The nanobody covered a mostly helical surface of the serine/threonine-protein kinase RsbW from Eubacteriales, together with an adjoining loop. This surface mixed acidic, basic and hydrophobic side chains. All structures and outcomes below came from a prediction model rather than from measurement, and real binding may differ.

Target sequence: MLLFKKEIVGANPQMVRGLVREIMECIESWHHLEEEEDYEFRLIINELIVNGIVHGNKCFDDKVLTVIVHALDDNTISICIRDQGGGFNYREIERGIFPCDSFLLLERGRGLKIVQSICDDIKFSKNGSWISVKKSIKS

Starting nanobody: EVQLVESGGGLVQPGRSLTLSCAASGFTISGYDVGWYRQAPGKQRELVAAILRDRTIYADSVKGRFTISRDNAKNSIYLQMNSLRPEDTALYYCAATDPRNHLIQYWGQGTQVTVSS

Co-folded model of the target and the binder:
Amino acid sequence: MLLFKKEIVGANPQMVRGLVREIMECIESWHHLEEEEDYEFRLIINELIVNGIVHGNKCFDDKVLTVIVHALDDNTISICIRDQGGGFNYREIERGIFPCDSFLLLERGRGLKIVQSICDDIKFSKNGSWISVKKSIKS
Amino acid sequence: EVQLVESGGGLVQPGRSLTLSCAASGFTISGYDVGWYRQAPGKQRELVAAILRDRTIYADSVKGRFTISRDNAKNSIYLQMNSLRPEDTALYYCAATDPRNHLIQYWGQGTQVTVSS
Repeated sequence: MLLFKKEIVGANPQMVRGLVREIMECIESWHHLEEEEDYEFRLIINELIVNGIVHGNKCFDDKVLTVIVHALDDNTISICIRDQGGGFNYREIERGIFPCDSFLLLERGRGLKIVQSICDDIKFSKNGSWISVKKSIKS
Repeated sequence: EVQLVESGGGLVQPGRSLTLSCAASGFTISGYDVGWYRQAPGKQRELVAAILRDRTIYADSVKGRFTISRDNAKNSIYLQMNSLRPEDTALYYCAATDPRNHLIQYWGQGTQVTVSS
């Protein structure tokens, strides 16, 4: 069941808190979360969004960030983040694409290792342009 | 003003132990998620250890050798590093994150650990 889907053009770090709140509201309206689960979902979602904005799209204003949340069953959620980074390529260099250094160096997140430690499963596309996380709710 | 200040780094021989300290000021660490990260020359910063609420996480490369701890009375975070290897040579940073706003991270300036014969 689709719980949330949003495509954002030109996403930047200032939008992360609002996006996390929107996603959490959709999850909580579908299933009750205990305090620990609420914390862990917020952590996962925050790190995935920051990864897509900072490391994937690099804050370019023409890149799209896609967020998709599904309920896989009565107590399991899938969170997918897709960016348009596709890794490094010469076309982006030729266009003079600027990194978002002043915004992104302060908001790097804690890394996907922490996400991996608290989710049930994490998968990546071969080029790293999308990440899928599964997490079960105990209650 | 919020600050994290690392100390305890230095040059040590392989197989020896070292304790890193991180003193926090301007906020109370008891309400924060805390961790140690490291960066070797030419490499990206990586997680070493973290305390997330009631969970402790270690990088696979340091499990069983390193121990993270927190002393709320001293507003400090520690990293006990045992059985040090040359591959542990890096600049070590402590970090604190507000669990209510995962975007807010505070970082120290780092302390150098060099493991060499």

Residues are numbered sequentially along each chain, not by an antibody scheme. Each trial altered the working design, the best variant up to that point, in one of its three binding loops (CDR1 to CDR3).

## Trial 1: histidine 102 to glutamine

In CDR3, His102 lay against target Tyr39, Arg42, Leu43 and Asn46 and hydrogen-bonded to target Arg110. Changing it to glutamine decreased predicted affinity. The variant could not be placed reliably, but a flexible amide would probably fill this site less well than a flat ring.

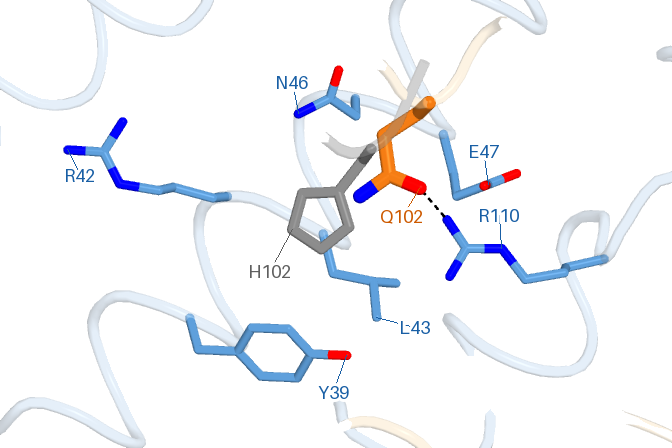
Histidine 102 to glutamine, with the old side chain in gray, the new one in orange, and target residues including Tyr39, Leu43 and Arg110 in blue. In every panel, a dashed line is a polar contact in that particular model; the text follows the consensus of the predictions, so the two can differ.

## Trial 2: threonine 97 to valine

Thr97 of CDR3 rested against target Arg110. The predicted effect of valine was negative, and its contacts were uncertain. The two side chains are similar in size, so the polar hydroxyl may have suited the neighboring charge better than a methyl group.

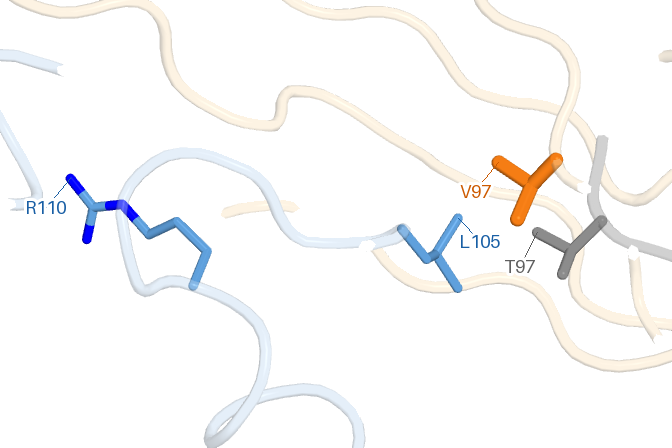
Threonine 97 to valine, with target Leu105 and Arg110.

## Trial 3: threonine 97 to proline

The same threonine beside target Arg110 was changed to proline. This variant was inferior by the score and gave no dependable binding geometry. Proline, like valine, lacks the hydroxyl, and it may also have strained the backbone at the base of CDR3.

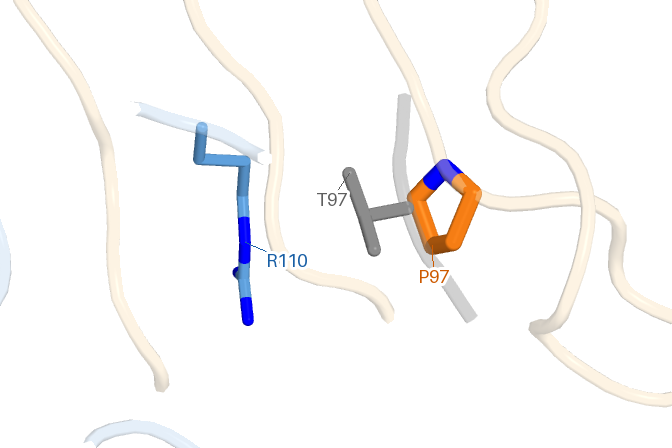
Threonine 97 to proline, overlaid on the working design's pose beside target Arg110.

## Trial 4: arginine 55 to methionine

Arg55 of CDR2 formed a salt bridge with target Glu40, hydrogen-bonded to the backbone of target Ser117 and touched target Ile118. Methionine here was predicted to weaken binding. Its placement was unresolved, but a long, uncharged chain presumably could not replace the polar interactions.

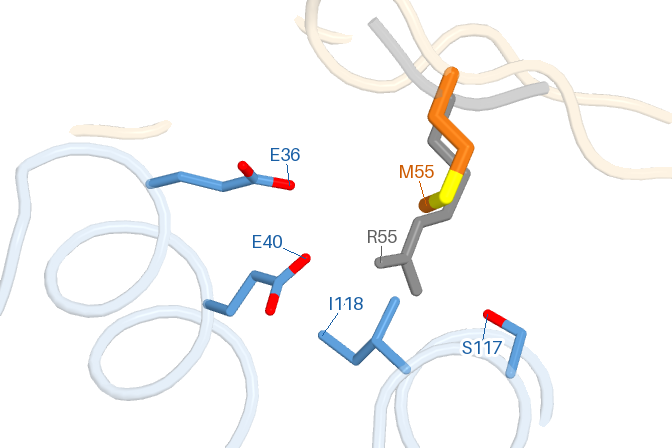
Arginine 55 to methionine, overlaid on the working design's pose with target Glu40, Ser117 and Ile118.

## Trial 5: arginine 55 to threonine

Threonine replaced the same arginine, which spanned target Glu40, Ser117 and Ile118. By the model, the variant was less likely to bind, and no trustworthy complex emerged. Although polar, threonine is neutral and was probably too short to reach these partners.

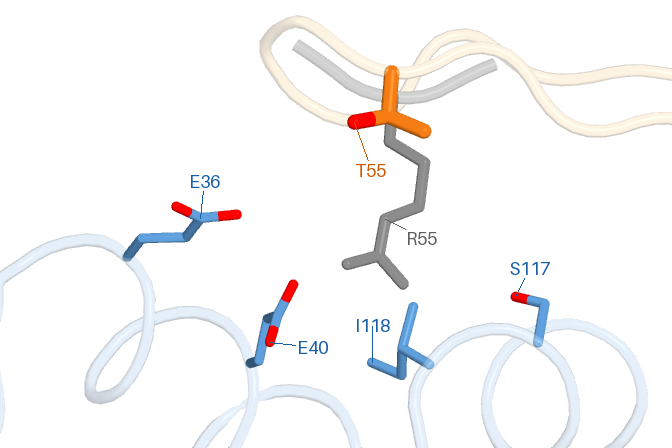
Arginine 55 to threonine, superimposed on the working design's pose with target Glu40, Ser117 and Ile118.

## Trial 6: arginine 53 to valine

Arg53 of CDR2 leaned on target Tyr39. With valine in its place, predicted affinity decreased. The model left the arrangement in doubt, though valine may have lacked both the reach to the tyrosine and a useful positive charge near the target's glutamates.

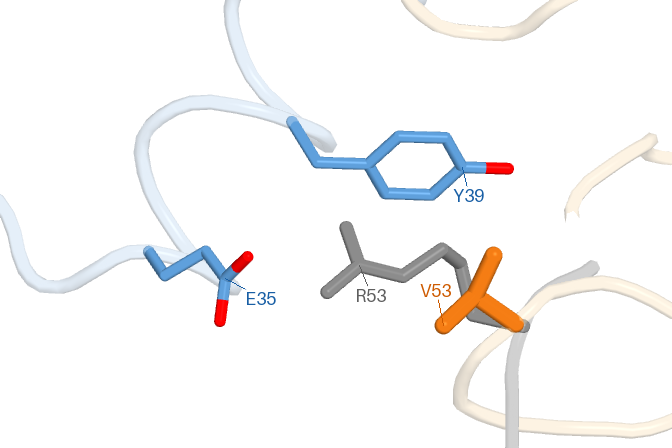
Arginine 53 to valine, overlaid on the working design's pose with target Glu35 and Tyr39.

## Trial 7: histidine 102 to proline

Proline was substituted for binder His102, which sat among target Tyr39, Arg42, Leu43, Asn46 and Arg110. The predicted effect was negative, so the starting sequence remained the working design. No reliable contacts could be assigned. As with glutamine, losing the imidazole ring was a plausible cause, and proline may also have distorted the loop.

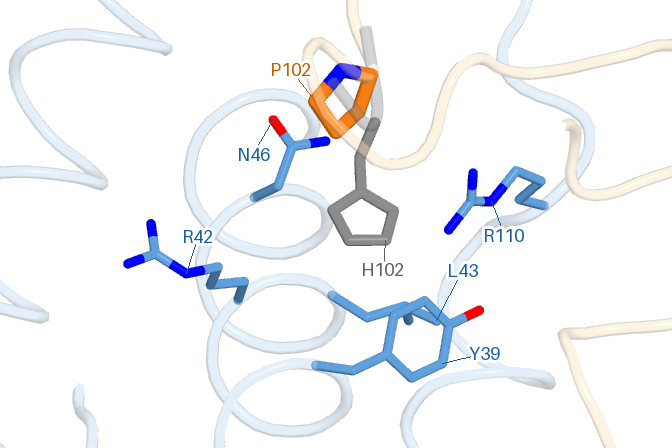
Histidine 102 to proline, with target Tyr39, Arg42, Leu43, Asn46 and Arg110.

## Trial 8: aspartate 54 to lysine

Asp54 of CDR2 lay close to target Glu36, another negative charge. Lysine was predicted to strengthen binding and was carried forward. It lay against that glutamate without forming a salt bridge, suggesting that relief of repulsion mattered. Binder Arg53 also gained contact with target Glu35, while binder Arg55 came near the similarly charged target Lys135.

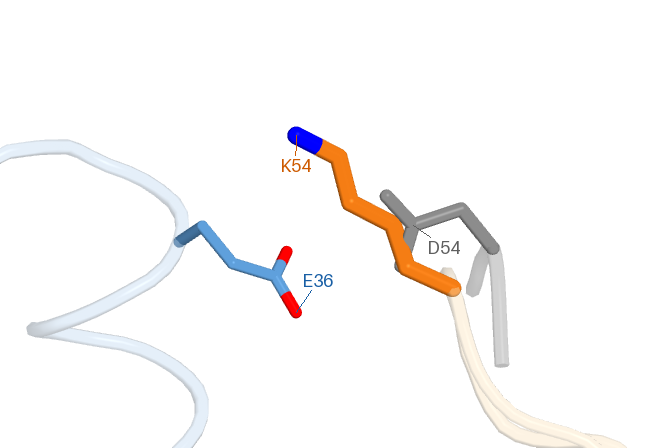
Aspartate 54 to lysine, with target Glu36.

## Trial 9: leucine 103 to methionine

In the working design, Leu103 of CDR3 touched target Val16 and Arg17. Predicted affinity increased with methionine, and the change was kept. The nanobody shifted, bringing Met103 against target Val50 and Arg108. Binder His102 gained hydrogen bonds to the backbone of target Tyr39 and, through its own backbone, to target Asn46. Another formed between the backbones of binder Ile104 and target Arg108. The longer, unbranched side chain may have let the loop settle more favorably.

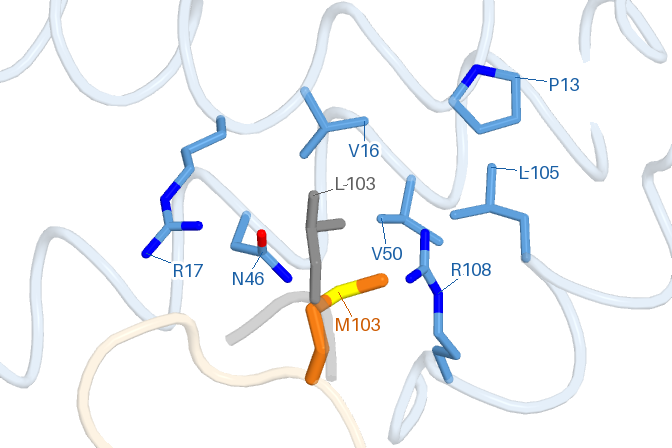
Leucine 103 to methionine, with target residues including Val16, Arg17, Val50 and Arg108.

## Trial 10: aspartate 33 to glutamine

Asp33 of CDR1 touched and hydrogen-bonded to target Tyr39 and formed a salt bridge with target Arg110. The glutamine variant was far inferior by the score. It had no well-defined position on the target, but removing the charge would forfeit the salt bridge, and the added length may have disturbed the bond to the tyrosine.

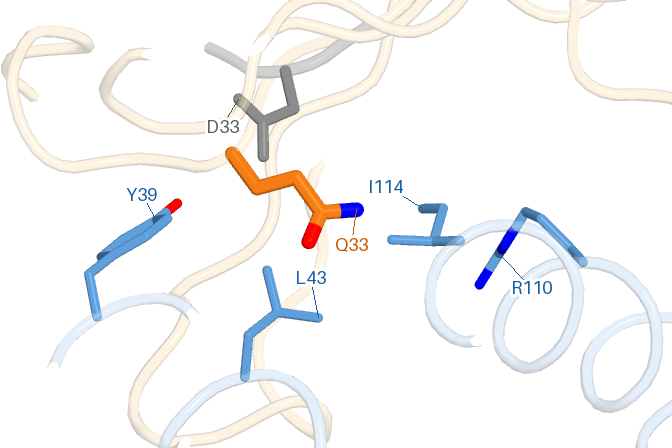
Aspartate 33 to glutamine, with target Tyr39, Leu43, Arg110 and Ile114.

## Trial 11: isoleucine 104 to lysine

Besides its backbone hydrogen bond to target Arg108, Ile104 of CDR3 pressed against that residue and target Arg110. Lysine made the nanobody less likely to bind, by the model. The new residue held no stable contact, perhaps because the arginines repelled it. Binder His102 lost its recently gained hydrogen bonds, and binder Met103 exchanged target Arg108 for Pro13 and Val16. A hydrogen bond from binder Tyr37 to the backbone of target Arg110 appeared but evidently did not compensate.

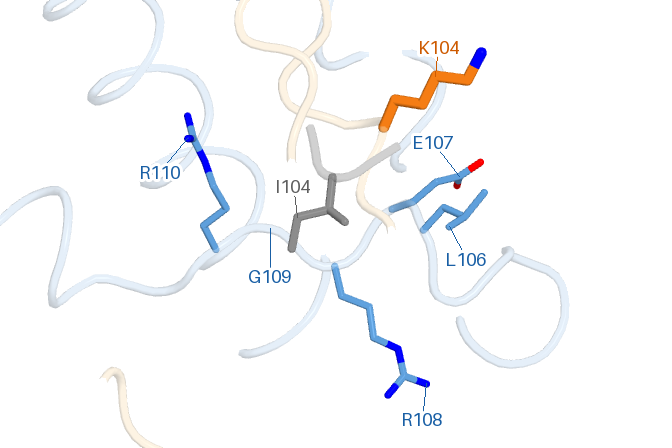
Isoleucine 104 to lysine, with target residues Leu106 through Arg110.

## Trial 12: proline 99 to methionine

Pro99 of CDR3 only grazed target Tyr39. Methionine had a positive predicted effect and entered the working design. It made fuller contact with the tyrosine, which probably accounted for the gain. Elsewhere, binder Tyr37 hydrogen-bonded to the backbone of target Arg110, binder Asn101 reached target Arg17, and binder Met103 traded target Arg108 for Val16. Binder His102 lost its hydrogen bonds to target Tyr39 and Asn46, so these appeared dispensable.

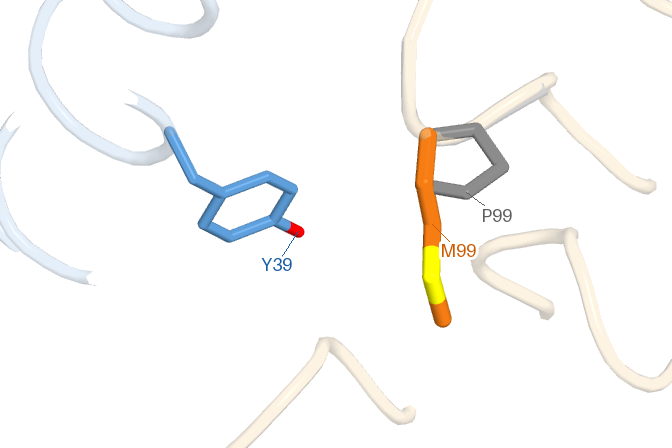
Proline 99 to methionine, with target Tyr39.

## Trial 13: asparagine 101 to aspartate

Asn101 of CDR3 now rested on target Arg17. The aspartate variant was superior by the score and became the working design. Asp101 preserved the contact and added a salt bridge, while binder Met103 also reached the same arginine. Because the shape hardly changed, the complementary charge was the likely cause.

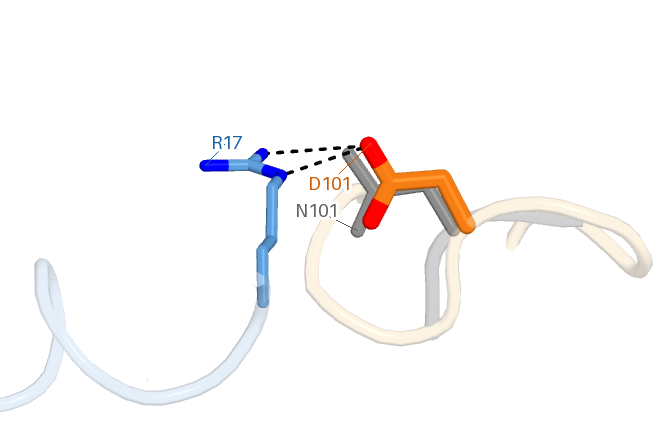
Asparagine 101 to aspartate, with target Arg17.

## Trial 14: arginine 55 to tryptophan

Binder Arg55 still engaged target Glu40, Ser117 and Ile118, with the positive target Lys135 nearby. On changing it to tryptophan, predicted affinity decreased sharply. The nanobody adopted a different pose, with Trp55 against target Leu43, Ile114 and Ile118. This hydrophobic contact apparently could not make up for the lost salt bridge and hydrogen bond, consistent with the methionine and threonine results.

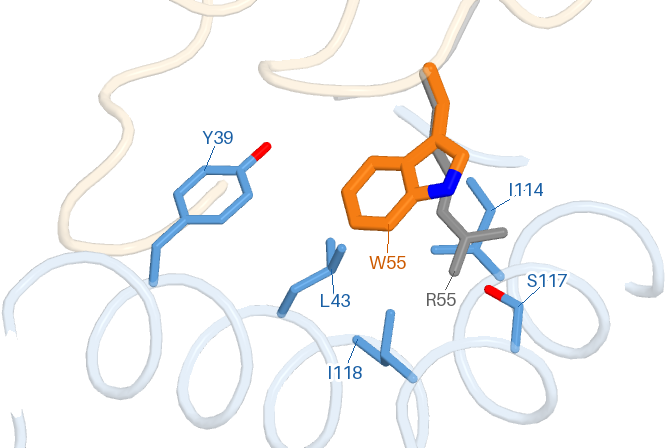
Arginine 55 to tryptophan, with the previous binder overlaid on the new pose near target Leu43, Ile114 and Ile118.

## Trial 15: arginine 53 to tyrosine

At this stage, binder Arg53 lay against target Glu35 and Tyr39 and formed salt bridges with target Glu35 and Glu36. Tyrosine was predicted to weaken binding. It touched all three residues and hydrogen-bonded to target Glu35, and binder Leu52 gained contact with target Ile114, but the salt bridges were gone. Taken with the valine result, this suggested that positive charge mattered more than bulk.

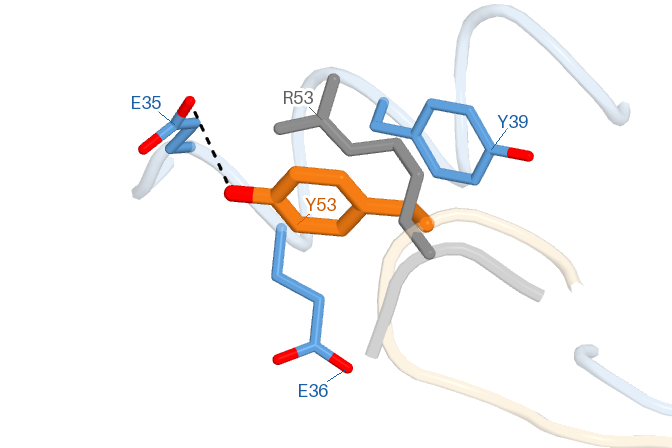
Arginine 53 to tyrosine, with target Glu35, Glu36 and Tyr39.

## The resulting design

The best design combined aspartate 54 to lysine, leucine 103 to methionine, proline 99 to methionine and asparagine 101 to aspartate. It was far superior to the start by the score, and its interface was predicted with confidence.

Final sequence: EVQLVESGGGLVQPGRSLTLSCAASGFTISGYDVGWYRQAPGKQRELVAAILRKRTIYADSVKGRFTISRDNAKNSIYLQMNSLRPEDTALYYCAATDMRDHMIQYWGQGTQVTVSS

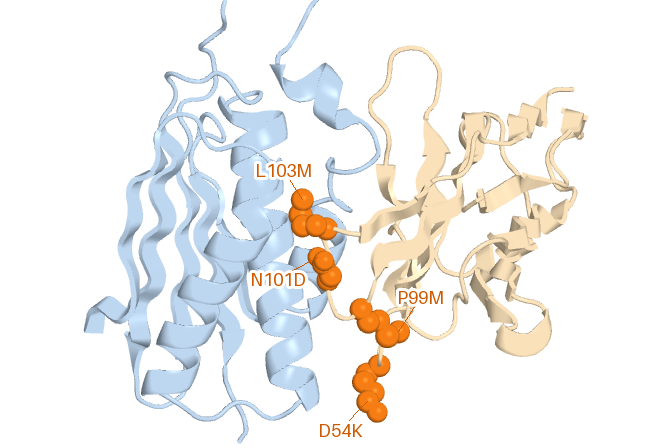
The whole final complex, with the target in pale blue, the binder in pale orange and the side chains that differ from the start as orange spheres.

## What the predictions favored

The predictions favored matching the target's charges locally. Its acidic patch of Glu35, Glu36 and Glu40 suited long, positive side chains at binder positions 53 to 55, whereas target Arg110 and Arg17 suited aspartates at binder positions 33 and 101, respectively. Within CDR3, the model preferred histidine at 102, threonine at 97 and isoleucine at 104 to the alternatives tried. It also favored flexible, hydrophobic methionines at 99, against target Tyr39, and at 103, against target Val16 and Val50.

The changes to avoid, by the model, were neutralizing binder Asp33, Arg53 or Arg55, placing like charges beside the target's acidic patch or arginine-bearing loop, and putting proline at binder position 97 or 102. Aromatic packing at binder positions 53 and 55 did not substitute for salt bridges in the predictions.